Engineer: The target is a bacterial site-specific DNA-methyltransferase (adenine-specific).

Target sequence: MSSGLWDEIGARMRSHGYMKGVERTVERVRRNGEIFTPTDLVIEMIREIPLNDLGPGRTVLDPACGDGQFLVAAKWVKILHHGMREADALTDIYGIDIMRDNVELCRLRLGGGTIVVGDTLQPMRRLREQSEEDRRTMLALFGDSTEPQTLSDFADEELAVS

Starting minibinder sequence: MRRKKGNIDVKAHIDDEGDLTVIIRVDKLVVILPLKHVPSPLSPEHIKKIVEVLRKIFKRLGKVDLDEEELREILEEEFEKALKEYEERR

Predicted starting complex, target first:
């Protein structure tokens, strides 16, 4: 058993300086009352994944990633348990969130990965704060063609995250 | 509690705040889907949307065509198990 693996991952998830800055803003505090996924819960759930399924070349996607808690944990499993270089671990990691601020925080915490602004429930829909690059990534993940076209409106309630 | 049917492995968990997280593993792809404050059972329309999104993700990123009915049945079963476990903890 990797003694201390999960303690080390938890420590790395908690030590990011941006979490302290984010916690101090009034708007962030209101959201963070529901946004912060407790580190202990994330670890409890990720431990249920066989370690080999988080190894090299094993892709991890969180299609509503928020501030990236699950993806950060997966990154550190790849680095600390599987010995991957950080850049290599990040090539396996994908995240989508509808909020640009969340995507930017997630990118900062991870230091890489394919983390994009997108609406997973309406993935072909162009979002106002979605870059051209993020748009192309969403089309690659969800489109049957390379057409950068607007899909028909679909006014469904989404499964909201964050 | 993990559920496997065919090559699809699903685990669902409802935390103390009532937020649902689902982990789906098929072949080389792990999808972690956090769903905040979802009433249980999820409506059939919500489950249909989740199935549609997951099938697209696994087809494009995981290179696997998941059976729609199989995935739906597994998700419904795991959601009910997660709710039962949550209610037993309360």
């Amino acid at each position: 058993m990797s003694s201390g693996l999960w303690d080390e991952i938890g420590a790395r998830m908690r030590s990011h300086g941006y979490m302290k800055g984010v916690e101090r803003t009034v708007e962030r505090v209101r959201r963070n009352g529901e946004i912060f996924t407790p580190t202990d819960l994330v670890i409890e759930m990720i431990r249920e994944i066989p370690l080999n399924d988080l190894g090299p070349g094993r892709t991890v996607l969180d299609p509503a990633c928020g501030d990236g808690q699950f993806l950060v944990a997966a990154k550190w499993v790849k680095i600390l348990h599987h010995g991957m270089r950080e850049a290599d671990a990040l090539t396996d990691i994908y995240g989508i969130d509808i909020m640009r601020d969340n995507v930017e925080l997630c990118r900062l915490r991870l230091g890489g990965g394919t983390i994009v602004v997108g609406d997973t429930l309406q993935p072909m829909r162009r979002l106002r704060e979605q870059s051209e690059e993020d748009r192309r990534t969403m089309l690659a993940l969800f489109g049957d063609s390379t057409e950068p076209q607007t899909l028909s409106d679909f006014a469904d309630e989404e499964l909201a995250v964050s | 509690m993990r559920r496997k049917k065919g090559n699809i492995d699903v685990k669902a968990h409802i935390d103390d705040e009532g937020d649902l997280t689902v982990i789906i593993r098929v072949d080389k792809l792990v999808v972690i889907l956090p769903l905040k404050h979802v009433p249980s059972p999820l409506s059939p329309e919500h489950i249909k949307k989740i199935v549609e999104v997951l099938r697209k993700i696994f087809k494009r990123l995981g290179k696997v065509d998941l059976d729609e009915e199989e995935l739906r049945e597994i998700l419904e079963e795991e959601f009910e198990k997660a709710l039962k476990e949550y209610e037993e903890r309360r």

Analyst: All structures here, and all verdicts on binding, are computed rather than measured.

Engineer: Does Thr21His make the starting design a weaker binder?

Analyst: Yes, it is predicted to be weaker. Thr21, on the binder's second strand, packs against target Met45 and Phe70. Histidine keeps only Met45, and binder Pro34 loses touch with target Asp62. The larger ring probably fits this spot less well.

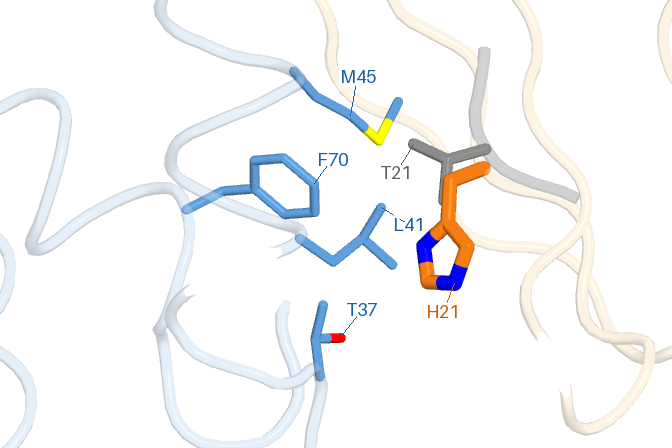
Thr21His near target Leu41, Met45 and Phe70, with the old side chain gray, the new one orange and target residues blue. These views use one predicted model apiece and draw its polar contacts as dashes; some don't hold up in repeat predictions, and the text doesn't count them.

Engineer: Does binding get worse or better with Arg2Tyr?

Analyst: Most likely neither. Arg2, in the binder's opening loop, has no steady partner. Tyrosine lies against target Glu48 and Ile49, but that brings no predicted gain, so we keep the starting design.

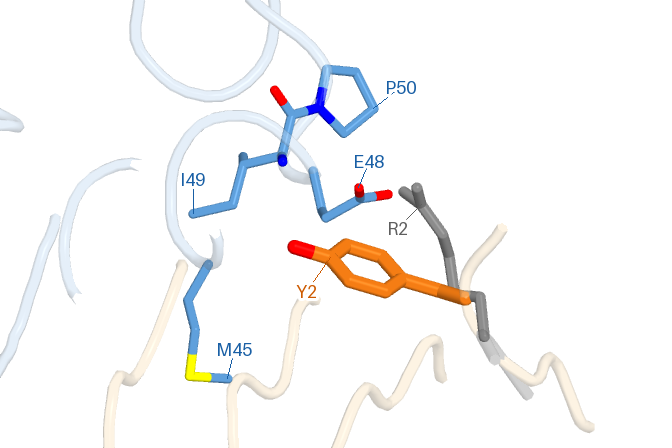
Arg2Tyr near target Glu48 and Ile49.

Engineer: Does Val30Thr favour binding or disfavour it?

Analyst: The prediction favours it, making this the best design so far. Position 30, on the binder's third strand, forms backbone hydrogen bonds with target Thr59 and Leu61 before and after. Elsewhere, binder Lys49 gains contact with target Leu121. Threonine keeps valine's strand-friendly branched shape and adds a hydroxyl, though the contacts don't clearly explain the gain.

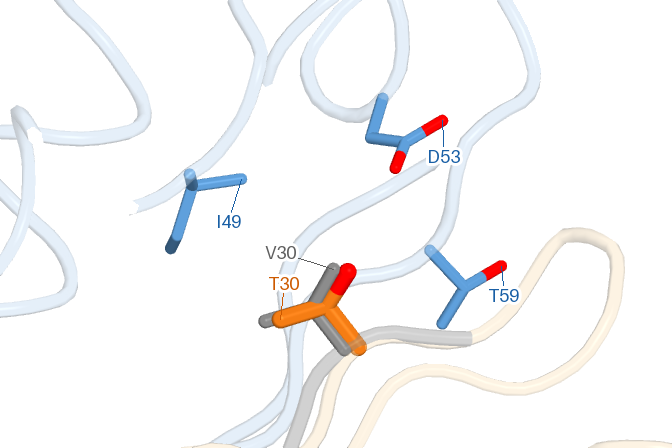
Val30Thr near target Ile49, Asp53 and Thr59.

Engineer: Before I order Lys36Arg, does it hurt binding?

Analyst: No, it is predicted to be essentially neutral. Lys36, on the third strand, touches target Ile35 and hydrogen-bonds to Thr37. Arginine holds neither, and binder Arg60 loses a bond to the backbone of target Gly143. These contacts seem dispensable, but the lysine stays.

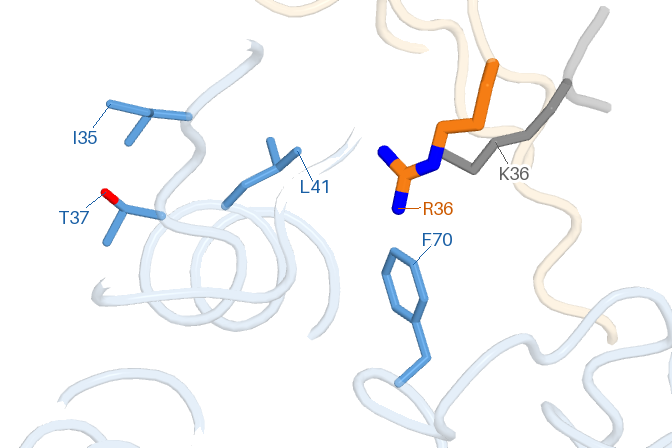
Lys36Arg near target Ile35 and Thr37.

Engineer: Would Arg25Tyr weaken the binder?

Analyst: Yes, the predicted drop is large. Arg25, on the second strand, rests against target Pro50 and forms a salt bridge with Asp53. Tyrosine packs on Ile49 and Pro50 but cannot pair charges. Binder Lys11 picks up target Glu48, while binder Asp15 leaves target Leu41. Losing the salt bridge is the likeliest cause.

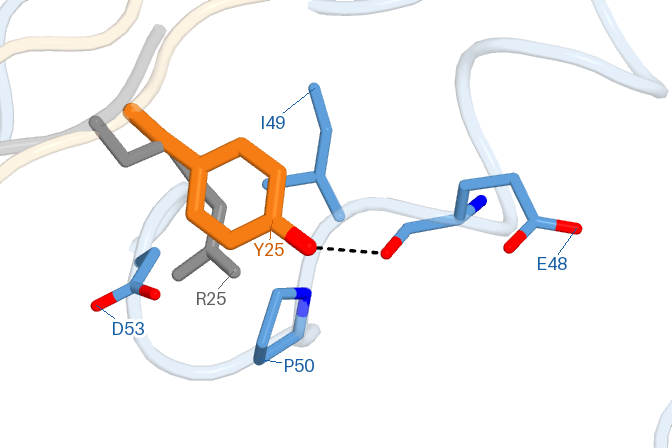
Arg25Tyr near target Ile49, Pro50 and Asp53.

Engineer: Is binding worse or better with Leu61Asp?

Analyst: Much worse, most likely. The binder's Leu61, on its first helix, nestles against target Thr59, Leu61, Tyr94 and Leu141. With aspartate, no reliable bound arrangement emerges, so there are no new contacts to read. Plausibly, its short side chain holds a charge too close to this largely hydrophobic patch.

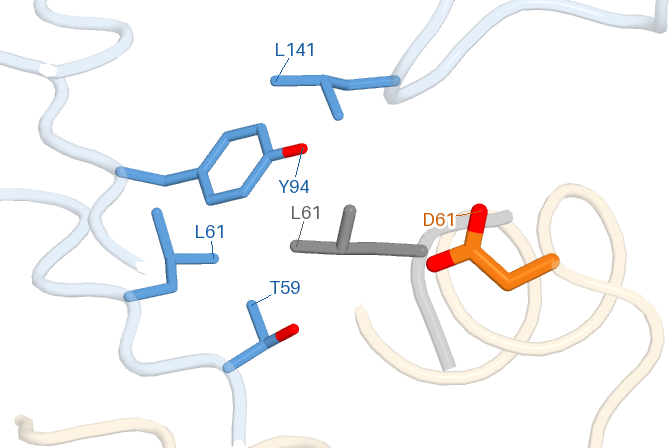
Leu61Asp, laid onto the earlier design's pose, near target Thr59, Leu61, Tyr94 and Leu141.

Engineer: And Arg60Asn, favourable or unfavourable?

Analyst: Strongly favourable in the prediction, and it joins Val30Thr in the best design so far. Arg60, on the first helix, hydrogen-bonds to the backbone of target Ala140, Gly143 and Ser145 and packs on Leu141. Asparagine keeps that packing and bonds to Leu141's own backbone instead. A short amide may suit this helix end because it has less flexibility to give up on binding.

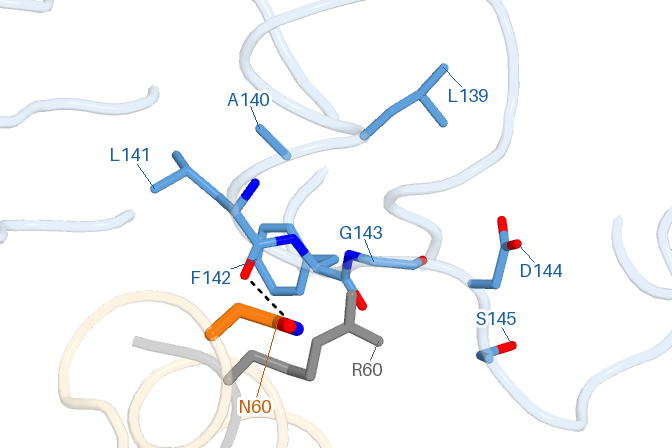
Arg60Asn near target Ala140, Leu141, Gly143 and Ser145.

Engineer: If I order Lys81Ile, does binding suffer?

Analyst: No, it is expected to stay about level. Position 81 is on the binder's second helix, where neither residue steadily touches the target. We leave it as lysine.

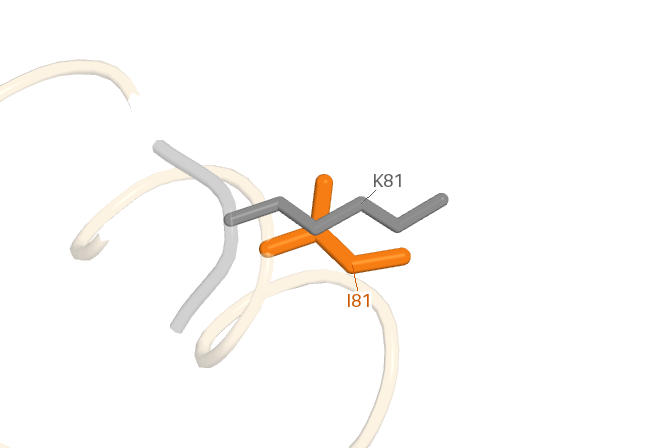
Lys81Ile, with no target residue close enough to be drawn.

Engineer: Can you tell me whether Lys56Trp makes a weaker binder?

Analyst: Yes, a weaker one is predicted. Lys56, on the first helix, lies against target Phe142. Tryptophan adds Pro123 and Glu147, and binder Lys49 reaches target Phe154. However, binder Asn60 loses its hydrogen bond to target Leu141, and binder Leu61 comes away from target Thr59 and Leu141. The bulky ring seems to win its contacts by unseating its neighbours.

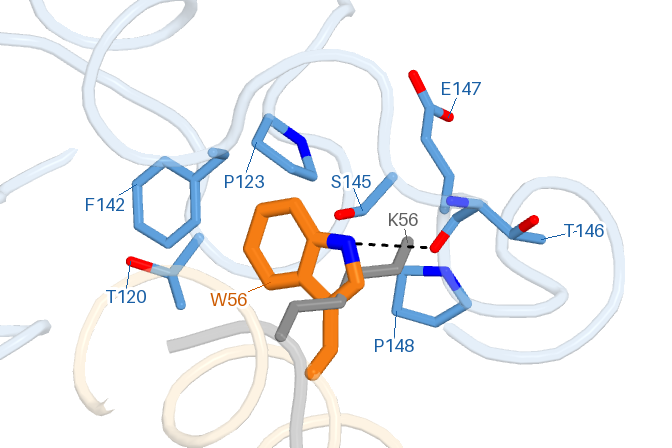
Lys56Trp near target Pro123, Phe142 and Glu147.

Engineer: Does binding get worse or better in a round with Ile32Lys?

Analyst: Worse, most likely. Ile32, on the third strand, packs on target Phe70 and makes a backbone bond with target Leu61. Lysine keeps both, touches Met45 and forms a salt bridge with Asp62. Binder Lys11 also pairs with target Glu48. But binder His13 and Ile23 lose target Met45, and binder Pro34 loses Asp62. I infer that the new charge pairs don't repay the disturbed packing.

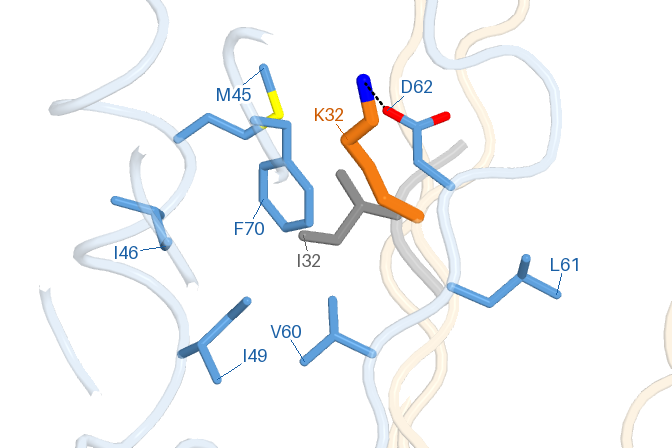
Ile32Lys near target Met45, Leu61, Asp62 and Phe70.

Engineer: Does Met1Leu favour binding or disfavour it?

Analyst: Neither, the prediction suggests. The binder's first residue has no lasting target contact in either form, and the methionine stays.

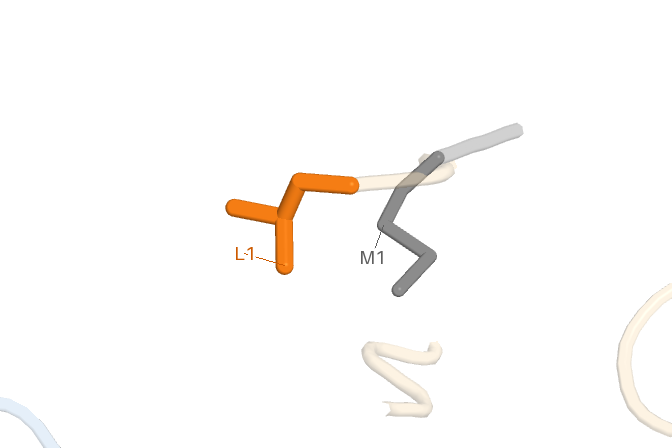
Met1Leu, with no target residue near enough to show.

Engineer: Before Lys49Gln goes on the order sheet, does it hurt binding?

Analyst: No, it is modelled as essentially neutral. Lys49, on the first helix, has no steady partner in this comparison. Glutamine touches target Leu121 and hydrogen-bonds to its backbone, and binder Lys11 meets target Glu48. Such a bond may merely replace one to water. We don't carry it forward.

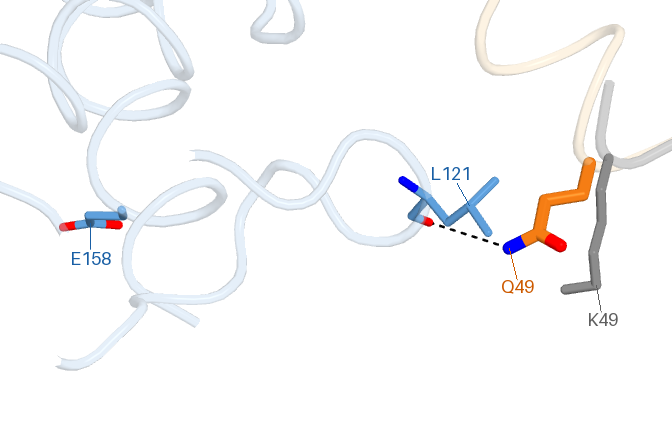
Lys49Gln near target Leu121 and Glu158.

Engineer: Is the binder weaker with Val53Ile?

Analyst: Not weaker, just equivalent in the prediction. Val53, on the first helix, only grazes target Thr120, Leu121 and Phe142. The longer isoleucine settles against Thr120 and Leu121, but the extra carbon apparently adds too little to matter. Valine stays.

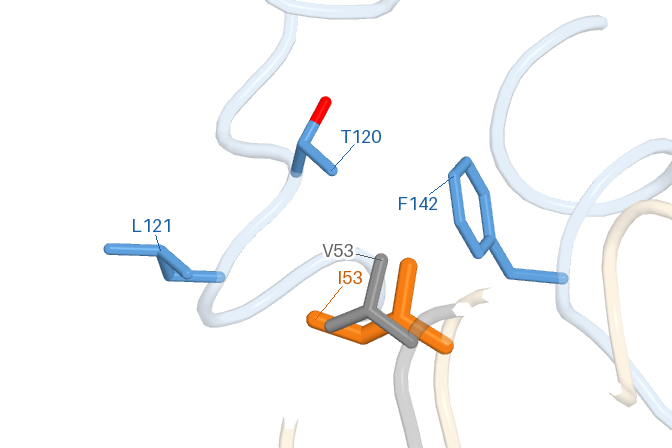
Val53Ile near target Thr120, Leu121 and Phe142.

Engineer: Does Leu33Trp make binding worse or better?

Analyst: Better, most likely, so the best design so far now carries it along with Val30Thr/Arg60Asn. Leu33, on the third strand, touches only target Pro63. Tryptophan keeps Pro63 and extends to Thr120 and Leu121. Its broad ring probably covers surface that leucine cannot reach, with no loss of neighbouring contacts apparent.

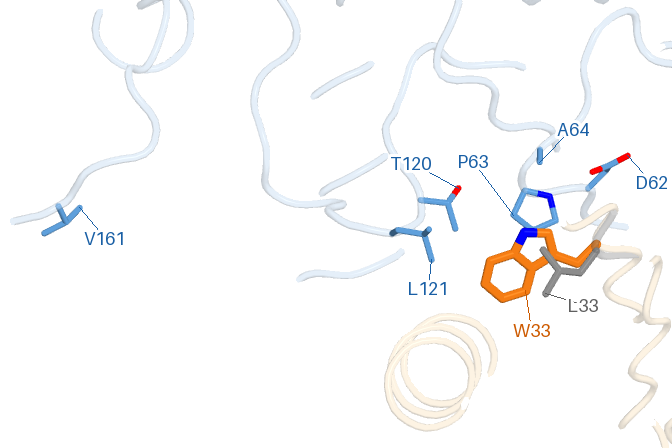
Leu33Trp near target Pro63, Thr120 and Leu121.

Engineer: Does Asp19Asn work for or against binding?

Analyst: Neither, as modelled. Asp19, on the second strand, forms a salt bridge with target Arg28, and neutral asparagine lets go of it. That pairing with a target loop seems to contribute little. We keep the aspartate.

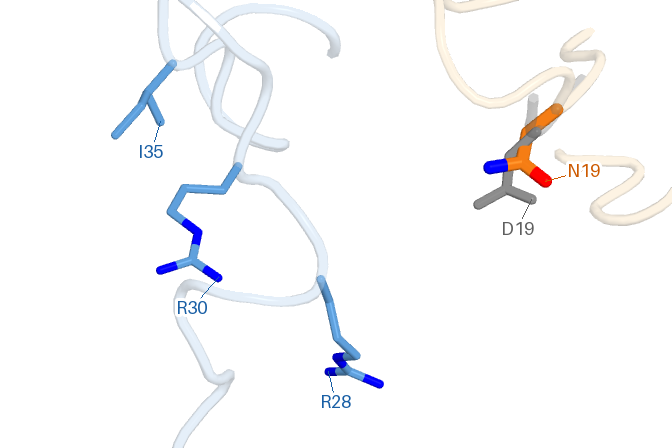
Asp19Asn near target Arg28.

Engineer: Would ordering Leu61Glu cost us any binding?

Analyst: No, it is predicted to be about neutral, and is not adopted. Of the binder leucine's partners, target Thr59, Leu61, Tyr94 and Leu141, glutamate keeps only Leu141. Binder Asn60 also loses its hydrogen bond. So charge alone cannot explain the aspartate result. Glutamate's extra carbon may let it pack while holding its charge clear, though the binder has also gained Leu33Trp/Arg60Asn since that round.

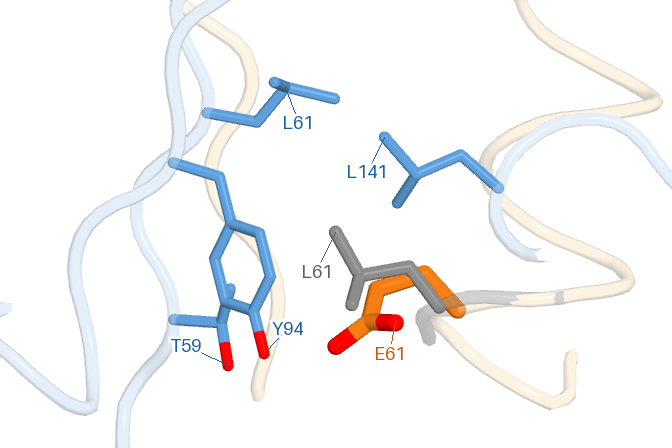
Leu61Glu near target Thr59, Leu61, Tyr94 and Leu141.

Engineer: Does Val31Tyr leave us with a weaker binder?

Analyst: Yes, far weaker in the prediction. Val31, on the third strand, packs against target Leu61 and Pro63. Tyrosine touches the same residues, while binder Ile32 loses target Ile49. That small difference hardly explains the drop, but a large ring may crowd the paired strands.

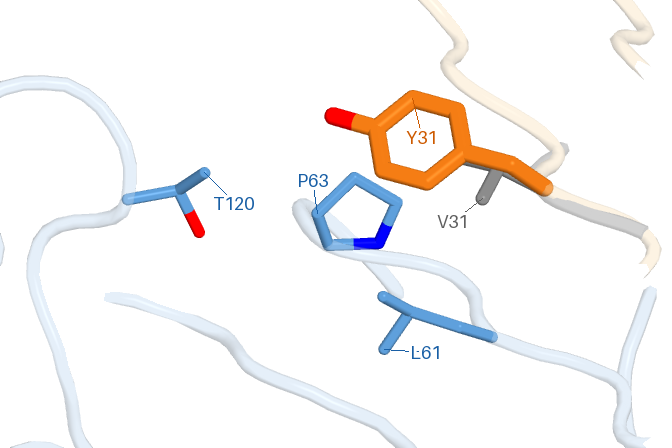
Val31Tyr near target Leu61, Pro63 and Thr120.

Engineer: Is binding worse or better with Arg25Lys?

Analyst: Most likely neither, so arginine stays. Binder Arg25 packs on target Ile49 and Pro50 and pairs with Asp53. Lysine gives up that packing and sits near the like-charged target Arg58, yet keeps the salt bridge. Tyrosine had the packing without the bridge and fared badly, which suggests the positive charge matters most.

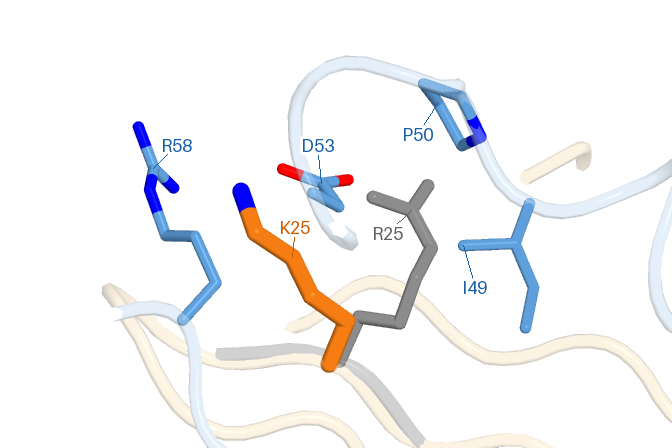
Arg25Lys near target Ile49, Pro50, Asp53 and Arg58.

Engineer: Which design comes out best overall?

Analyst: The one with Val30Thr/Leu33Trp/Arg60Asn. It is predicted to bind far better than the start, with a confidently modelled interface.

Final sequence: MRRKKGNIDVKAHIDDEGDLTVIIRVDKLTVIWPLKHVPSPLSPEHIKKIVEVLRKIFKNLGKVDLDEEELREILEEEFEKALKEYEERR

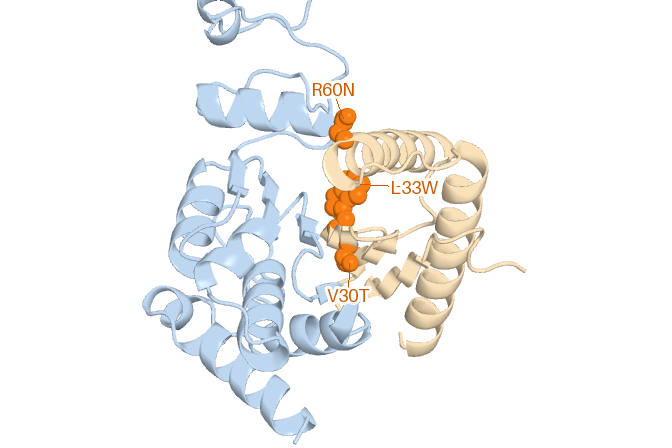
The whole final complex, with the target pale blue, the binder pale orange and the side chains that differ from the start as orange spheres.

Engineer: What does this target want from a binder?

Analyst: The predictions favour a binder strand that pairs, through positions 28, 30 and 32, with the backbone of target Thr59 and Leu61. Along it they prefer threonine at 30, compact valine at 31, hydrophobic isoleucine at 32, and tryptophan at 33 to span target Pro63, Thr120 and Leu121. On the neighbouring strand, they favour small threonine at 21 against target Met45 and Phe70, and a positive side chain at 25 for target Asp53.

On the binder's helix, they favour asparagine at 60 against target Leu141, with leucine at 61 beside it, although glutamate is tolerated there. They disfavour rings at binder positions 21, 25, 31 and 56, lysine at 32 and aspartate at 61. Added contacts alone bring no assured gain in predicted binding, especially when they displace existing packing.